The target is a protein from Deinococcus that contains a thiol:disulfide interchange protein DsbD N-terminal domain.

Target sequence: MIPALLLAATLGGAPSVPALTVSVRPPPGVGFNVRGPSLITVQAGTYRREFPLTGVPDPTYPDAFRAVRPLSVRLPARVRGPVTLHAHLFLCDRVSGVCTVQEHTRRVTLKAGTTVPVVLQLPAER

Starting nanobody, numbered sequentially along the chain: QVQLVESGGGLVQAGGSLRLSCAASRRTSGIIIMAWFRQAPGKEREFVAKIEVYSGGTTYGDSVKGRFTISRDKGKNTVYLQMDSLKPEDTAVYYCAASETLNLRGGLEPYDYWGQGTQVTVSS

Folding the sequences together gives this model.
């Protein structure tokens, strides 16, 4: 007899952790264009999925988010080992009012049972 | 590197309509604005319309508001200028331009790429 408790334990096992977290840190004075669809693409072999970034509003500057929230990425178990993160970011310098699109690529290796933290520190303009 | 090619210019009677197209030679993710400018003989180049290529937001010059419409084809690197209720004063060479910057404070962005222009002539 396989009791319902054993089946429930396998279904209700320890919560899975995200495969990675992605934090995007712009230079001071730079926010995210509210009209721009900033996103992170995760690619590994034939796997490809886009994850939109969630903005944090700035009531004193409504055209740009002051930040984006860290992204928690959950991936199918078959997606492991090396992955490529492609960031497509819509940025605004809140002092000058000048907005651009930036692309950044980062390669990371996923680790079983752990969350890989990724920090995209964006360079200051020269 | 990015080439802009205008098409659709020609001769049209006053009150008529014309549609200009501007194709970019390749899809570039850095271009945030595409725009139309025009220049009549003896005059300075004039802003006509711009579109934010990712958001679809549009801005028009005062002389063309309500008569001209800028639009884009999301699946192709092409923008259009629909020109209705044309006047002889609209006679000019029309230039497509593209920018990798958007200026939220107003004023003109620097435009990094320019087409060679297409002639529009509006007869009485």
């Amino acid at each position: 007899m396989i009791p319902a408790l054993l089946l429930a334990a396998t279904l209700g096992g320890a919560p899975s952790v995200p495969a990675l977290t992605v934090s995007v840190r712009p230079p001071p004075g730079v926010g995210f264009n509210v009209r721009g669809p900033s996103l992170i693409t995760v690619q590994a072999g034939t796997y490809r999925r886009e994850f939109p970034l969630t903005g944090v509003p700035d009531p004193t500057y409504p055209d740009a988010f002051r930040a984006v929230r860290p992204l928690s990425v959950r991936l199918p178990a078959r997606v492991r080992g090396p992955v490529t993160l492609h960031a497509h970011l819509f940025l605004c310098d809140r002092v000058s009012g000048v907005c651009t699109v930036q692309e950044h690529t980062r390669r990371v290796t996923l680790k079983a049972g752990t969350t890989v933290p990724v920090v995209l520190q964006l360079p200051a303009e020269r | 590197q990015v080439q802009l090619v205008e098409s659709g210019g020609g001769l049209v009677q006053a009150g008529g309509s014309l549609r200009l197209s501007c194709a970019a030679s390749r899809r570039t993710s850095g271009i945030i604005i595409m725009a139309w400018f025009r220049q009549a003989p003896g005059k300075e180049r004039e802003f006509v319309a711009k579109i934010e290529v990712y958001s679809g937001g549009t801005t028009y010059g005062d002389s063309v508001k309500g008569r001209f419409t800028i639009s884009r084809d999301k699946g192709k690197n092409t923008v259009y200028l629909q020109m209705d209720s044309l006047k002889p004063e609209d006679t000019a060479v029309y230039y497509c331009a593209a920018s990798e910057t958007l200026n939220l404070r107003g004023g003109l962005e620097p435009y990094d790429y320019w087409g060679q222009g297409t002639q529009v002539t509006v007869s009485s």

All structures here are computer models, and every effect on binding is predicted from them rather than measured.

The first mutant combines Ile32Leu in CDR1 with Glu100Leu and Asn103Pro in CDR3, and it is predicted to impair binding severely. In the starting design, which is the initial template, Ile32 rests against target Val101, while Glu100 and Asn103 only graze the target. The mutant cannot be placed reliably, so the loss cannot be traced to any one substitution.

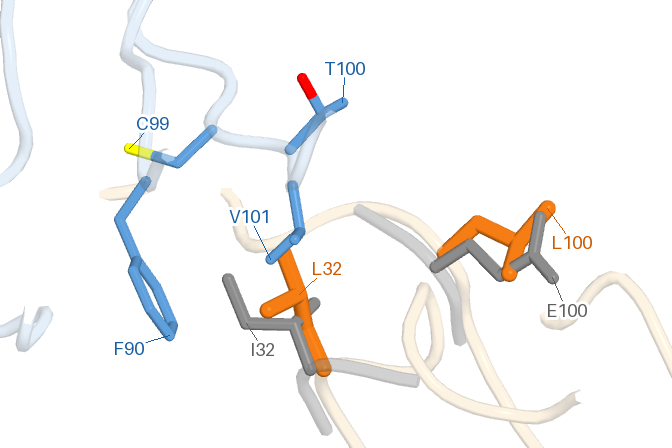
Ile32Leu and Glu100Leu near target Phe90, Cys99, Thr100 and Val101, with old side chains in gray, new ones in orange and target residues in blue. Each close-up shows one of several predicted models, with close polar atoms joined by dashes; the description keeps to bonds found in a majority of the models.

Pairing Ile32Leu with Leu102Thr gives a mutant that underperforms in silico. The template's Leu102, in CDR3, lies against target Cys99 and shares a main-chain hydrogen bond with it. Threonine offers less nonpolar surface, which may matter, but the mutant's binding mode is uncertain.

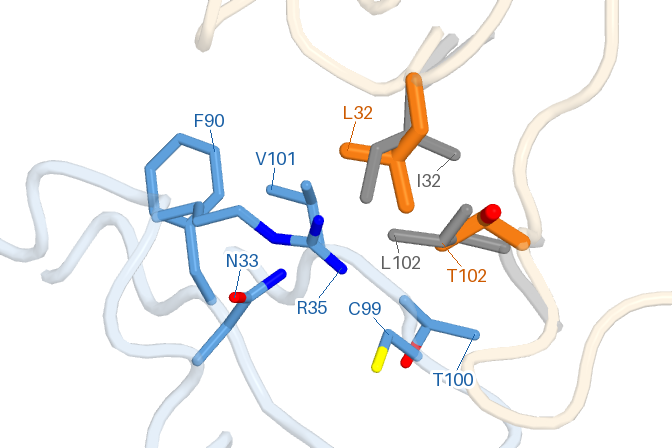
Leu102Thr and Ile32Leu with target Arg35, Phe90, Cys99 and Val101.

For Ile32Tyr, Tyr54Val and Leu102Val together, the predicted effect is strongly negative. The template's Tyr54, in CDR2, covers target His88, Phe90 and Val101, a patch that valine is probably too small to span. Two other packing residues change with it, however, and no dependable model is available to separate their effects.

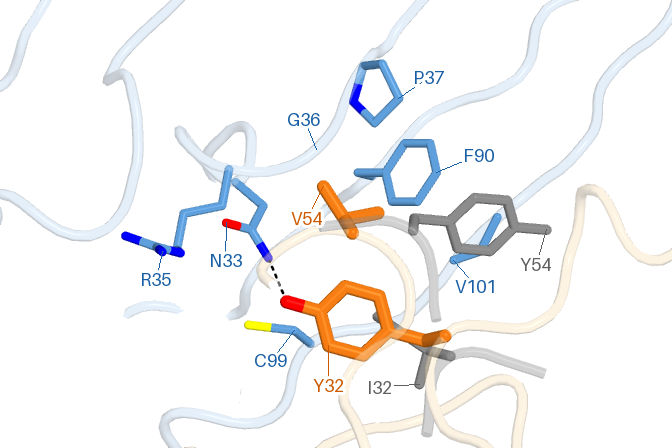
Tyr54Val and Ile32Tyr with target Arg35, Pro37, Phe90 and Val101.

Asn103Arg alone is predicted to improve binding. The asparagine brushes target Ser96 and Gly97, and the arginine makes similarly faint contact with Gly97 and Val98. The binder's Arg105 also stops packing against Ser96 and Gly97, so the contacts do not explain the gain. This mutant becomes the template.

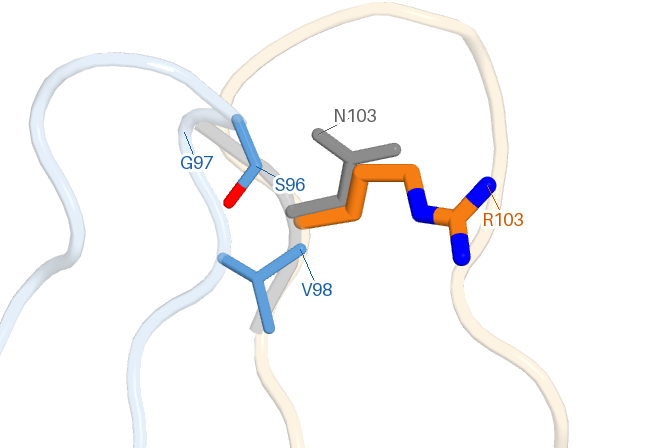
Asn103Arg beside target Ser96, Gly97 and Val98.

The Leu104Pro mutant is expected to be a much weaker binder. In the template, this CDR3 leucine sits against target Asp63, Gly97 and Cys99, and its backbone hydrogen-bonds to that of Gly97. Proline has no amide hydrogen to donate and restricts the backbone, so it plausibly disturbs both pairing and packing, although no reliable pose shows this.

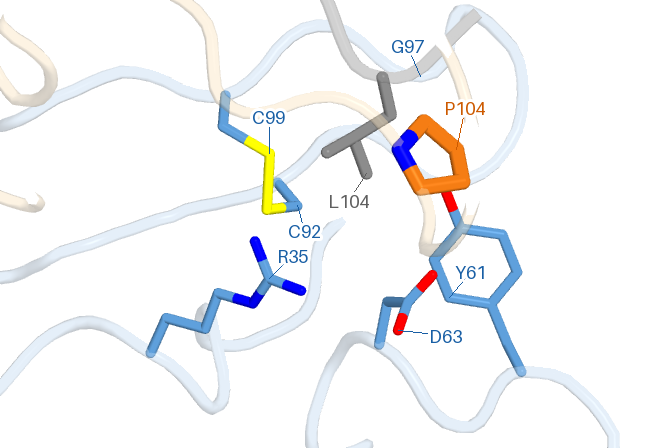
Leu104Pro with target Tyr61, Asp63, Cys92, Gly97 and Cys99.

Gly30Ala with Ser55Pro is expected to reduce affinity sharply. The template's Gly30, in CDR1, scarcely reaches target Val101, while Ser55, in CDR2, leans on target Arg35. Both substitutions limit backbone freedom and could reshape their loops, but the modelled complex is too uncertain to tell.

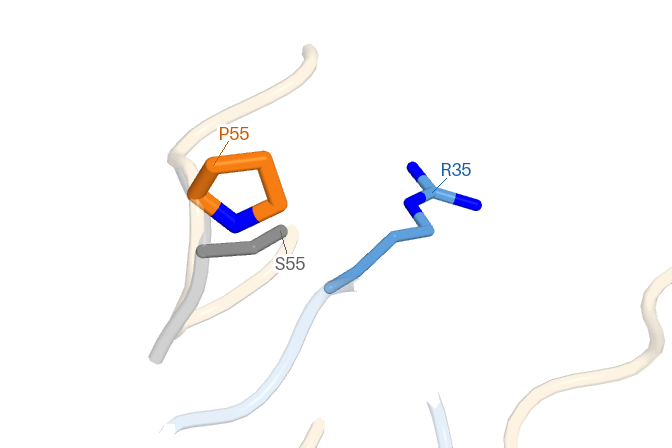
Ser55Pro next to target Arg35.

A mutant carrying Tyr54Lys and Leu102Phe underperforms badly in silico. Lysine puts a flexible, charged chain where a ring covered target His88, Phe90 and Val101, and phenylalanine adds bulk beside target Cys99. No credible pose emerges, and either change could be responsible.

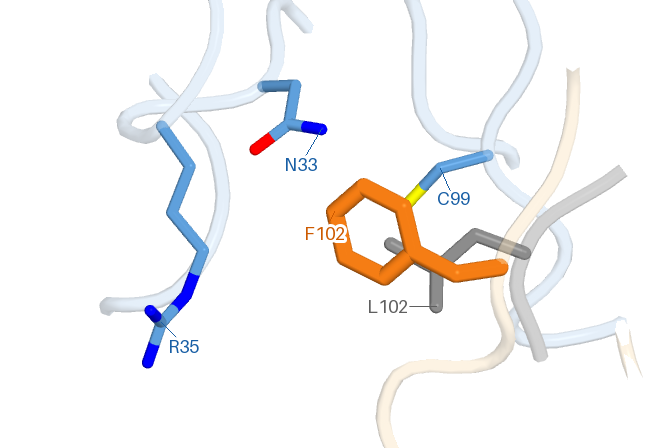
Leu102Phe with target Asn33, Arg35 and Cys99.

Glu100Arg leaves predicted binding essentially unchanged, and the template is retained. Both side chains make only glancing contact with target Cys99 and Thr100. Tolerance of a full charge reversal suggests that this binder position contributes little to the interface.

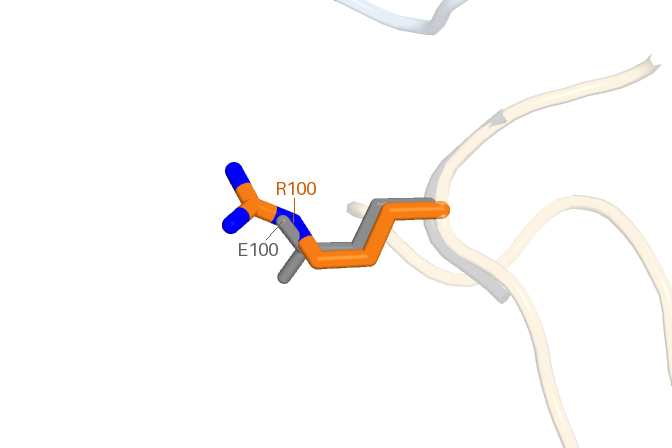
Glu100Arg, with no target residue close enough to be drawn.

The combination of Gly30Met, Ser55Gln and Leu102Ile is predicted to impair binding greatly. It enlarges the small residues facing target Val101 and Arg35, and moves the side-chain branch closer to the backbone that pairs with target Cys99. Crowding is conceivable, but without a trustworthy pose the cause stays open.

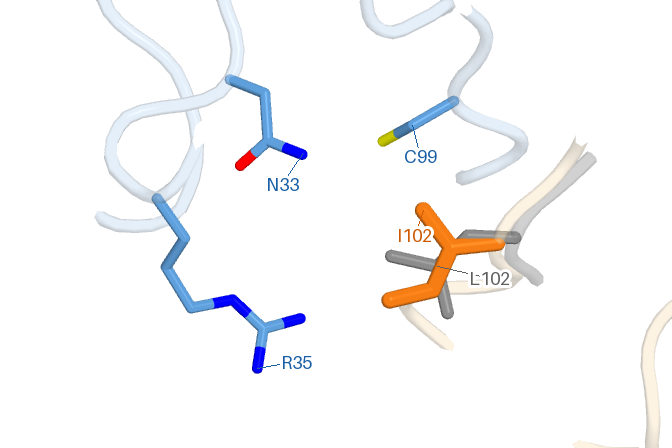
Leu102Ile with target Asn33, Arg35 and Cys99.

With Arg105Asn in CDR3, the predicted effect is negative. The arginine hydrogen-bonds to the main chain of target Val95, whereas the asparagine merely skims target Tyr61. The shorter side chain probably cannot reach the same partner.

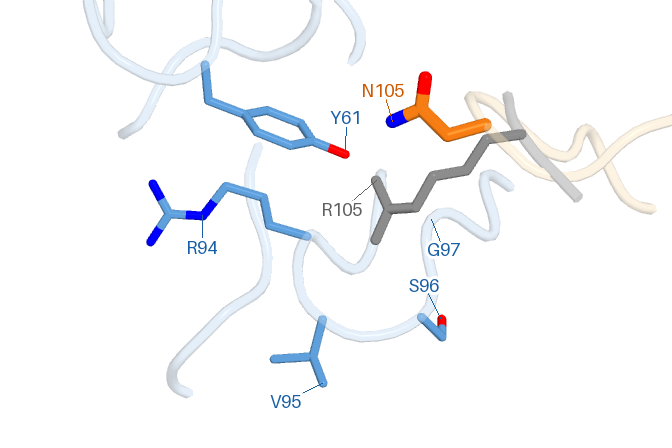
Arg105Asn with target Tyr61, Arg94, Val95, Ser96 and Gly97.

Glu52Arg, in CDR2, is expected to reduce affinity. The glutamate forms a salt bridge with target Arg35, and the substitution brings two positive charges together instead. The binder's Tyr54 also loses its packing against target His88 and Val101. Repulsion is the likely cause, in contrast to the same charge reversal at binder position 100, where there is no salt bridge to the target to lose.

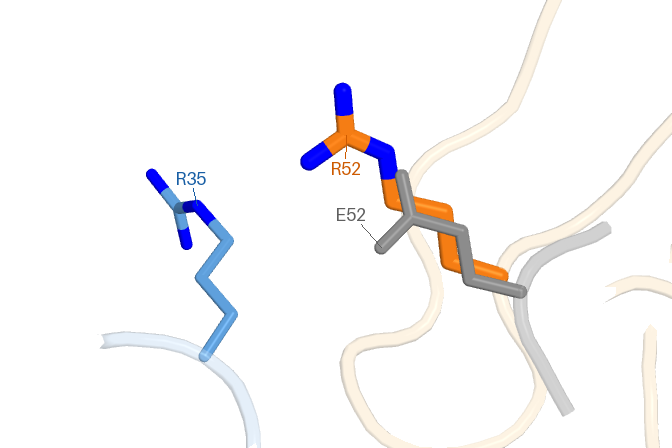
Glu52Arg facing target Arg35.

On its own, Leu102Phe is expected to give a far weaker binder. The leucine packs and pairs with target Cys99, but the mutant has no reliable placement. The larger ring appears to be poorly accommodated in this template, which may also account for the result with Tyr54Lys and Leu102Phe.

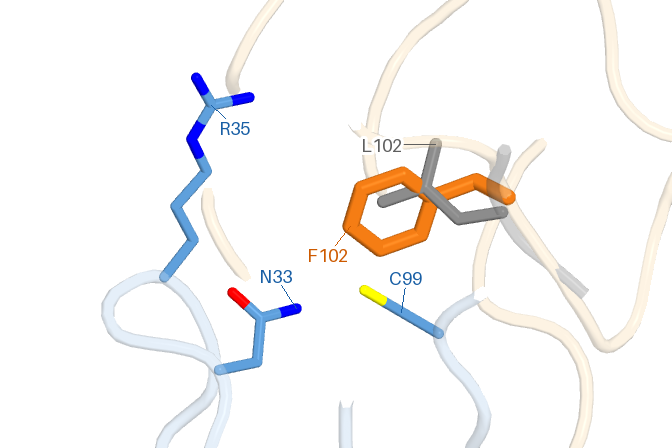
Leu102Phe near target Asn33, Arg35 and Cys99.

Tyr54His, Ser55Val and Arg105Gly together have a strongly negative predicted effect. They shrink the ring over target Phe90, add a branched side chain beside target Arg35 and remove the arginine that bonds to target Val95. The last change could repeat the loss seen with Arg105Asn, but the pose is too doubtful to apportion the effect.

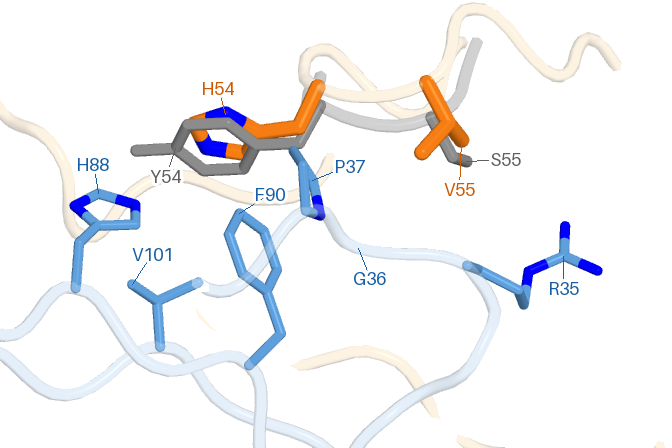
Tyr54His and Ser55Val with target Arg35, Pro37, His88, Phe90 and Val101.

The CDR1 double mutant Ser29Tyr and Gly30Lys outperforms the template in silico. Ser29 gives up a hydrogen bond to target Glu103, and the tyrosine instead lies against target His88. Lys30 now packs against Glu103, where its positive charge should be welcome. These additions apparently outweigh the packing lost by binder Tyr54 on target His88 and Val101, and by binder Thr101 on target Val98. The two substitutions share the credit, and both enter the template.

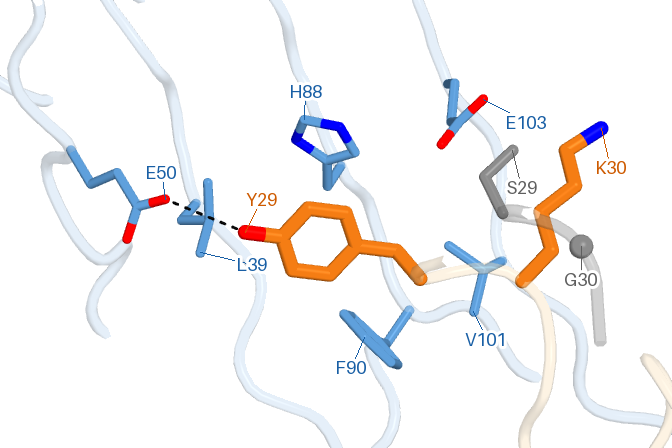
Ser29Tyr and Gly30Lys with target Leu39, Glu50, His88, Phe90, Val101 and Glu103.

Adding Glu100Arg and Leu102Phe is predicted to impair binding. Binder position 100 remains peripheral. Phe102 keeps the packing and backbone bond with target Cys99 and also reaches target Arg35. Elsewhere, binder Leu104 gains contact with target Tyr61 and Cys92, and binder Thr101 regains target Val98. However, Lys30 comes away from target Glu103 and Arg105 loses its bond to target Val95, and these losses may outweigh the extra packing.

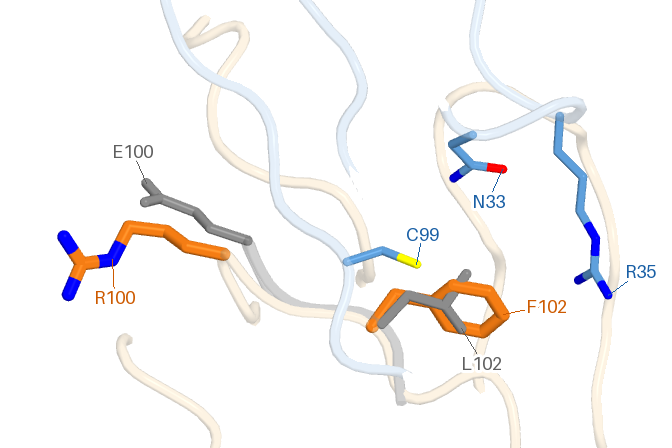
Leu102Phe and Glu100Arg, with target Asn33, Arg35 and Cys99.

Ile32Leu, Glu52Asp and Leu102Phe together are expected to enhance affinity. Where Ile32 only grazes target Val101 in the template, Leu32 nestles against target Phe90, Thr100 and Val101. The shorter Asp52 gives up the salt bridge and hardly touches target Arg35, while Phe102 packs against that arginine and keeps its hold on target Cys99. Binder Tyr29 also gains target Phe90, and Leu104 gains target Tyr61 and Cys92.

One possible reading is that shortening residue 52 makes room for the ring beside Arg35, since every earlier Phe102 mutant retains Glu52. Leu32 also appears in earlier mutants that underperform, so context seems to matter and no single substitution can be credited. All three pass into the template.

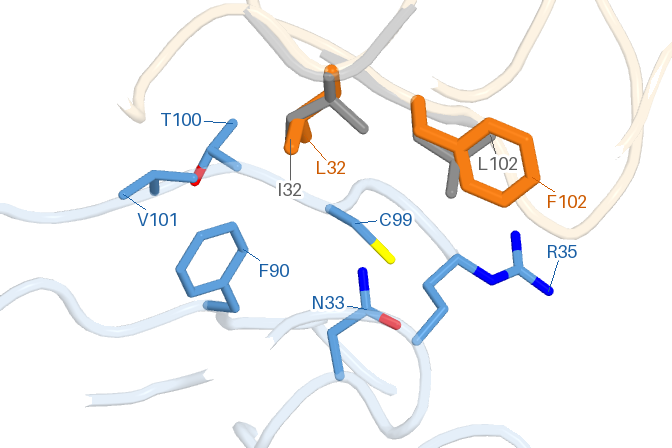
Leu102Phe and Ile32Leu with target Arg35, Phe90, Cys99, Thr100 and Val101.

For Leu32Arg, the predicted effect is strongly negative. The leucine occupies a largely nonpolar site formed by target Phe90, Thr100 and Val101, where a long, charged side chain is probably costly to bury. The mutant yields no dependable pose, and the template stands.

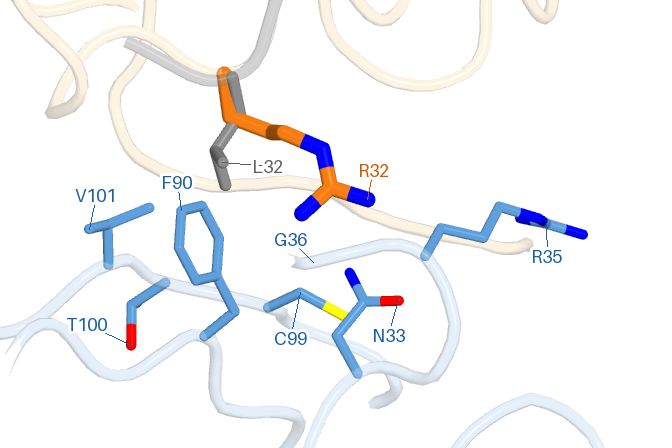
Leu32Arg with target Arg35, Phe90, Cys99, Thr100 and Val101.

The best design overall carries Ser29Tyr, Gly30Lys, Ile32Leu, Glu52Asp, Leu102Phe and Asn103Arg. It is expected to be a much stronger binder than the starting nanobody, although confidence in its modelled interface is only moderate.

Final sequence: QVQLVESGGGLVQAGGSLRLSCAASRRTYKILIMAWFRQAPGKEREFVAKIDVYSGGTTYGDSVKGRFTISRDKGKNTVYLQMDSLKPEDTAVYYCAASETFRLRGGLEPYDYWGQGTQVTVSS

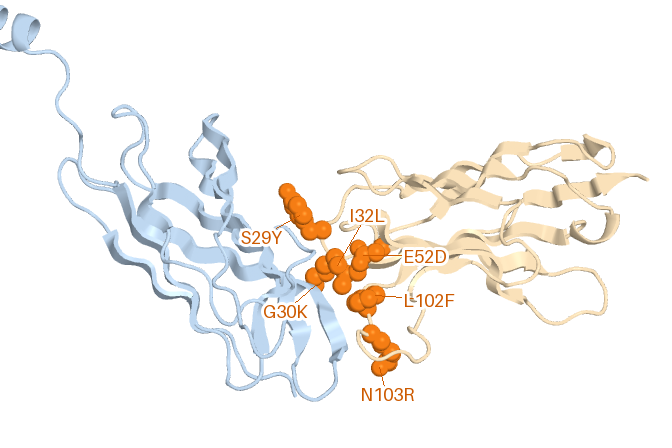
The whole final complex, with the target in pale blue, the binder in pale orange and the side chains that differ from the start as orange spheres.

The predictions favor a binder whose CDR3 makes backbone hydrogen bonds to target Cys99 and Gly97, from positions 102 and 104, with hydrophobic side chains at both. Leu104 covers target Tyr61, Asp63, Cys92, Gly97 and Cys99. Phe102 spans target Arg35 and Cys99, but is favored only in the company of Leu32 and Asp52.

Around target Phe90, the models favor aromatic and aliphatic packing from binder Tyr29, Leu32 and Tyr54. In the final model, Tyr29 also meets target Leu39 and His88 and hydrogen-bonds to Glu50, Tyr54 reaches target Pro37, and Lys30 lies against target Val101 and Glu103. The small Ser55 stays beside target Arg35, though its replacements are never tested alone. Arginine is preferred to asparagine at binder positions 103 and 105, while position 100 appears tolerant.

The changes to avoid, according to the predictions, are proline at binder position 104, a positive charge at 52 facing target Arg35, arginine in the nonpolar site at 32, and a bulkier residue at 102 without accompanying changes nearby.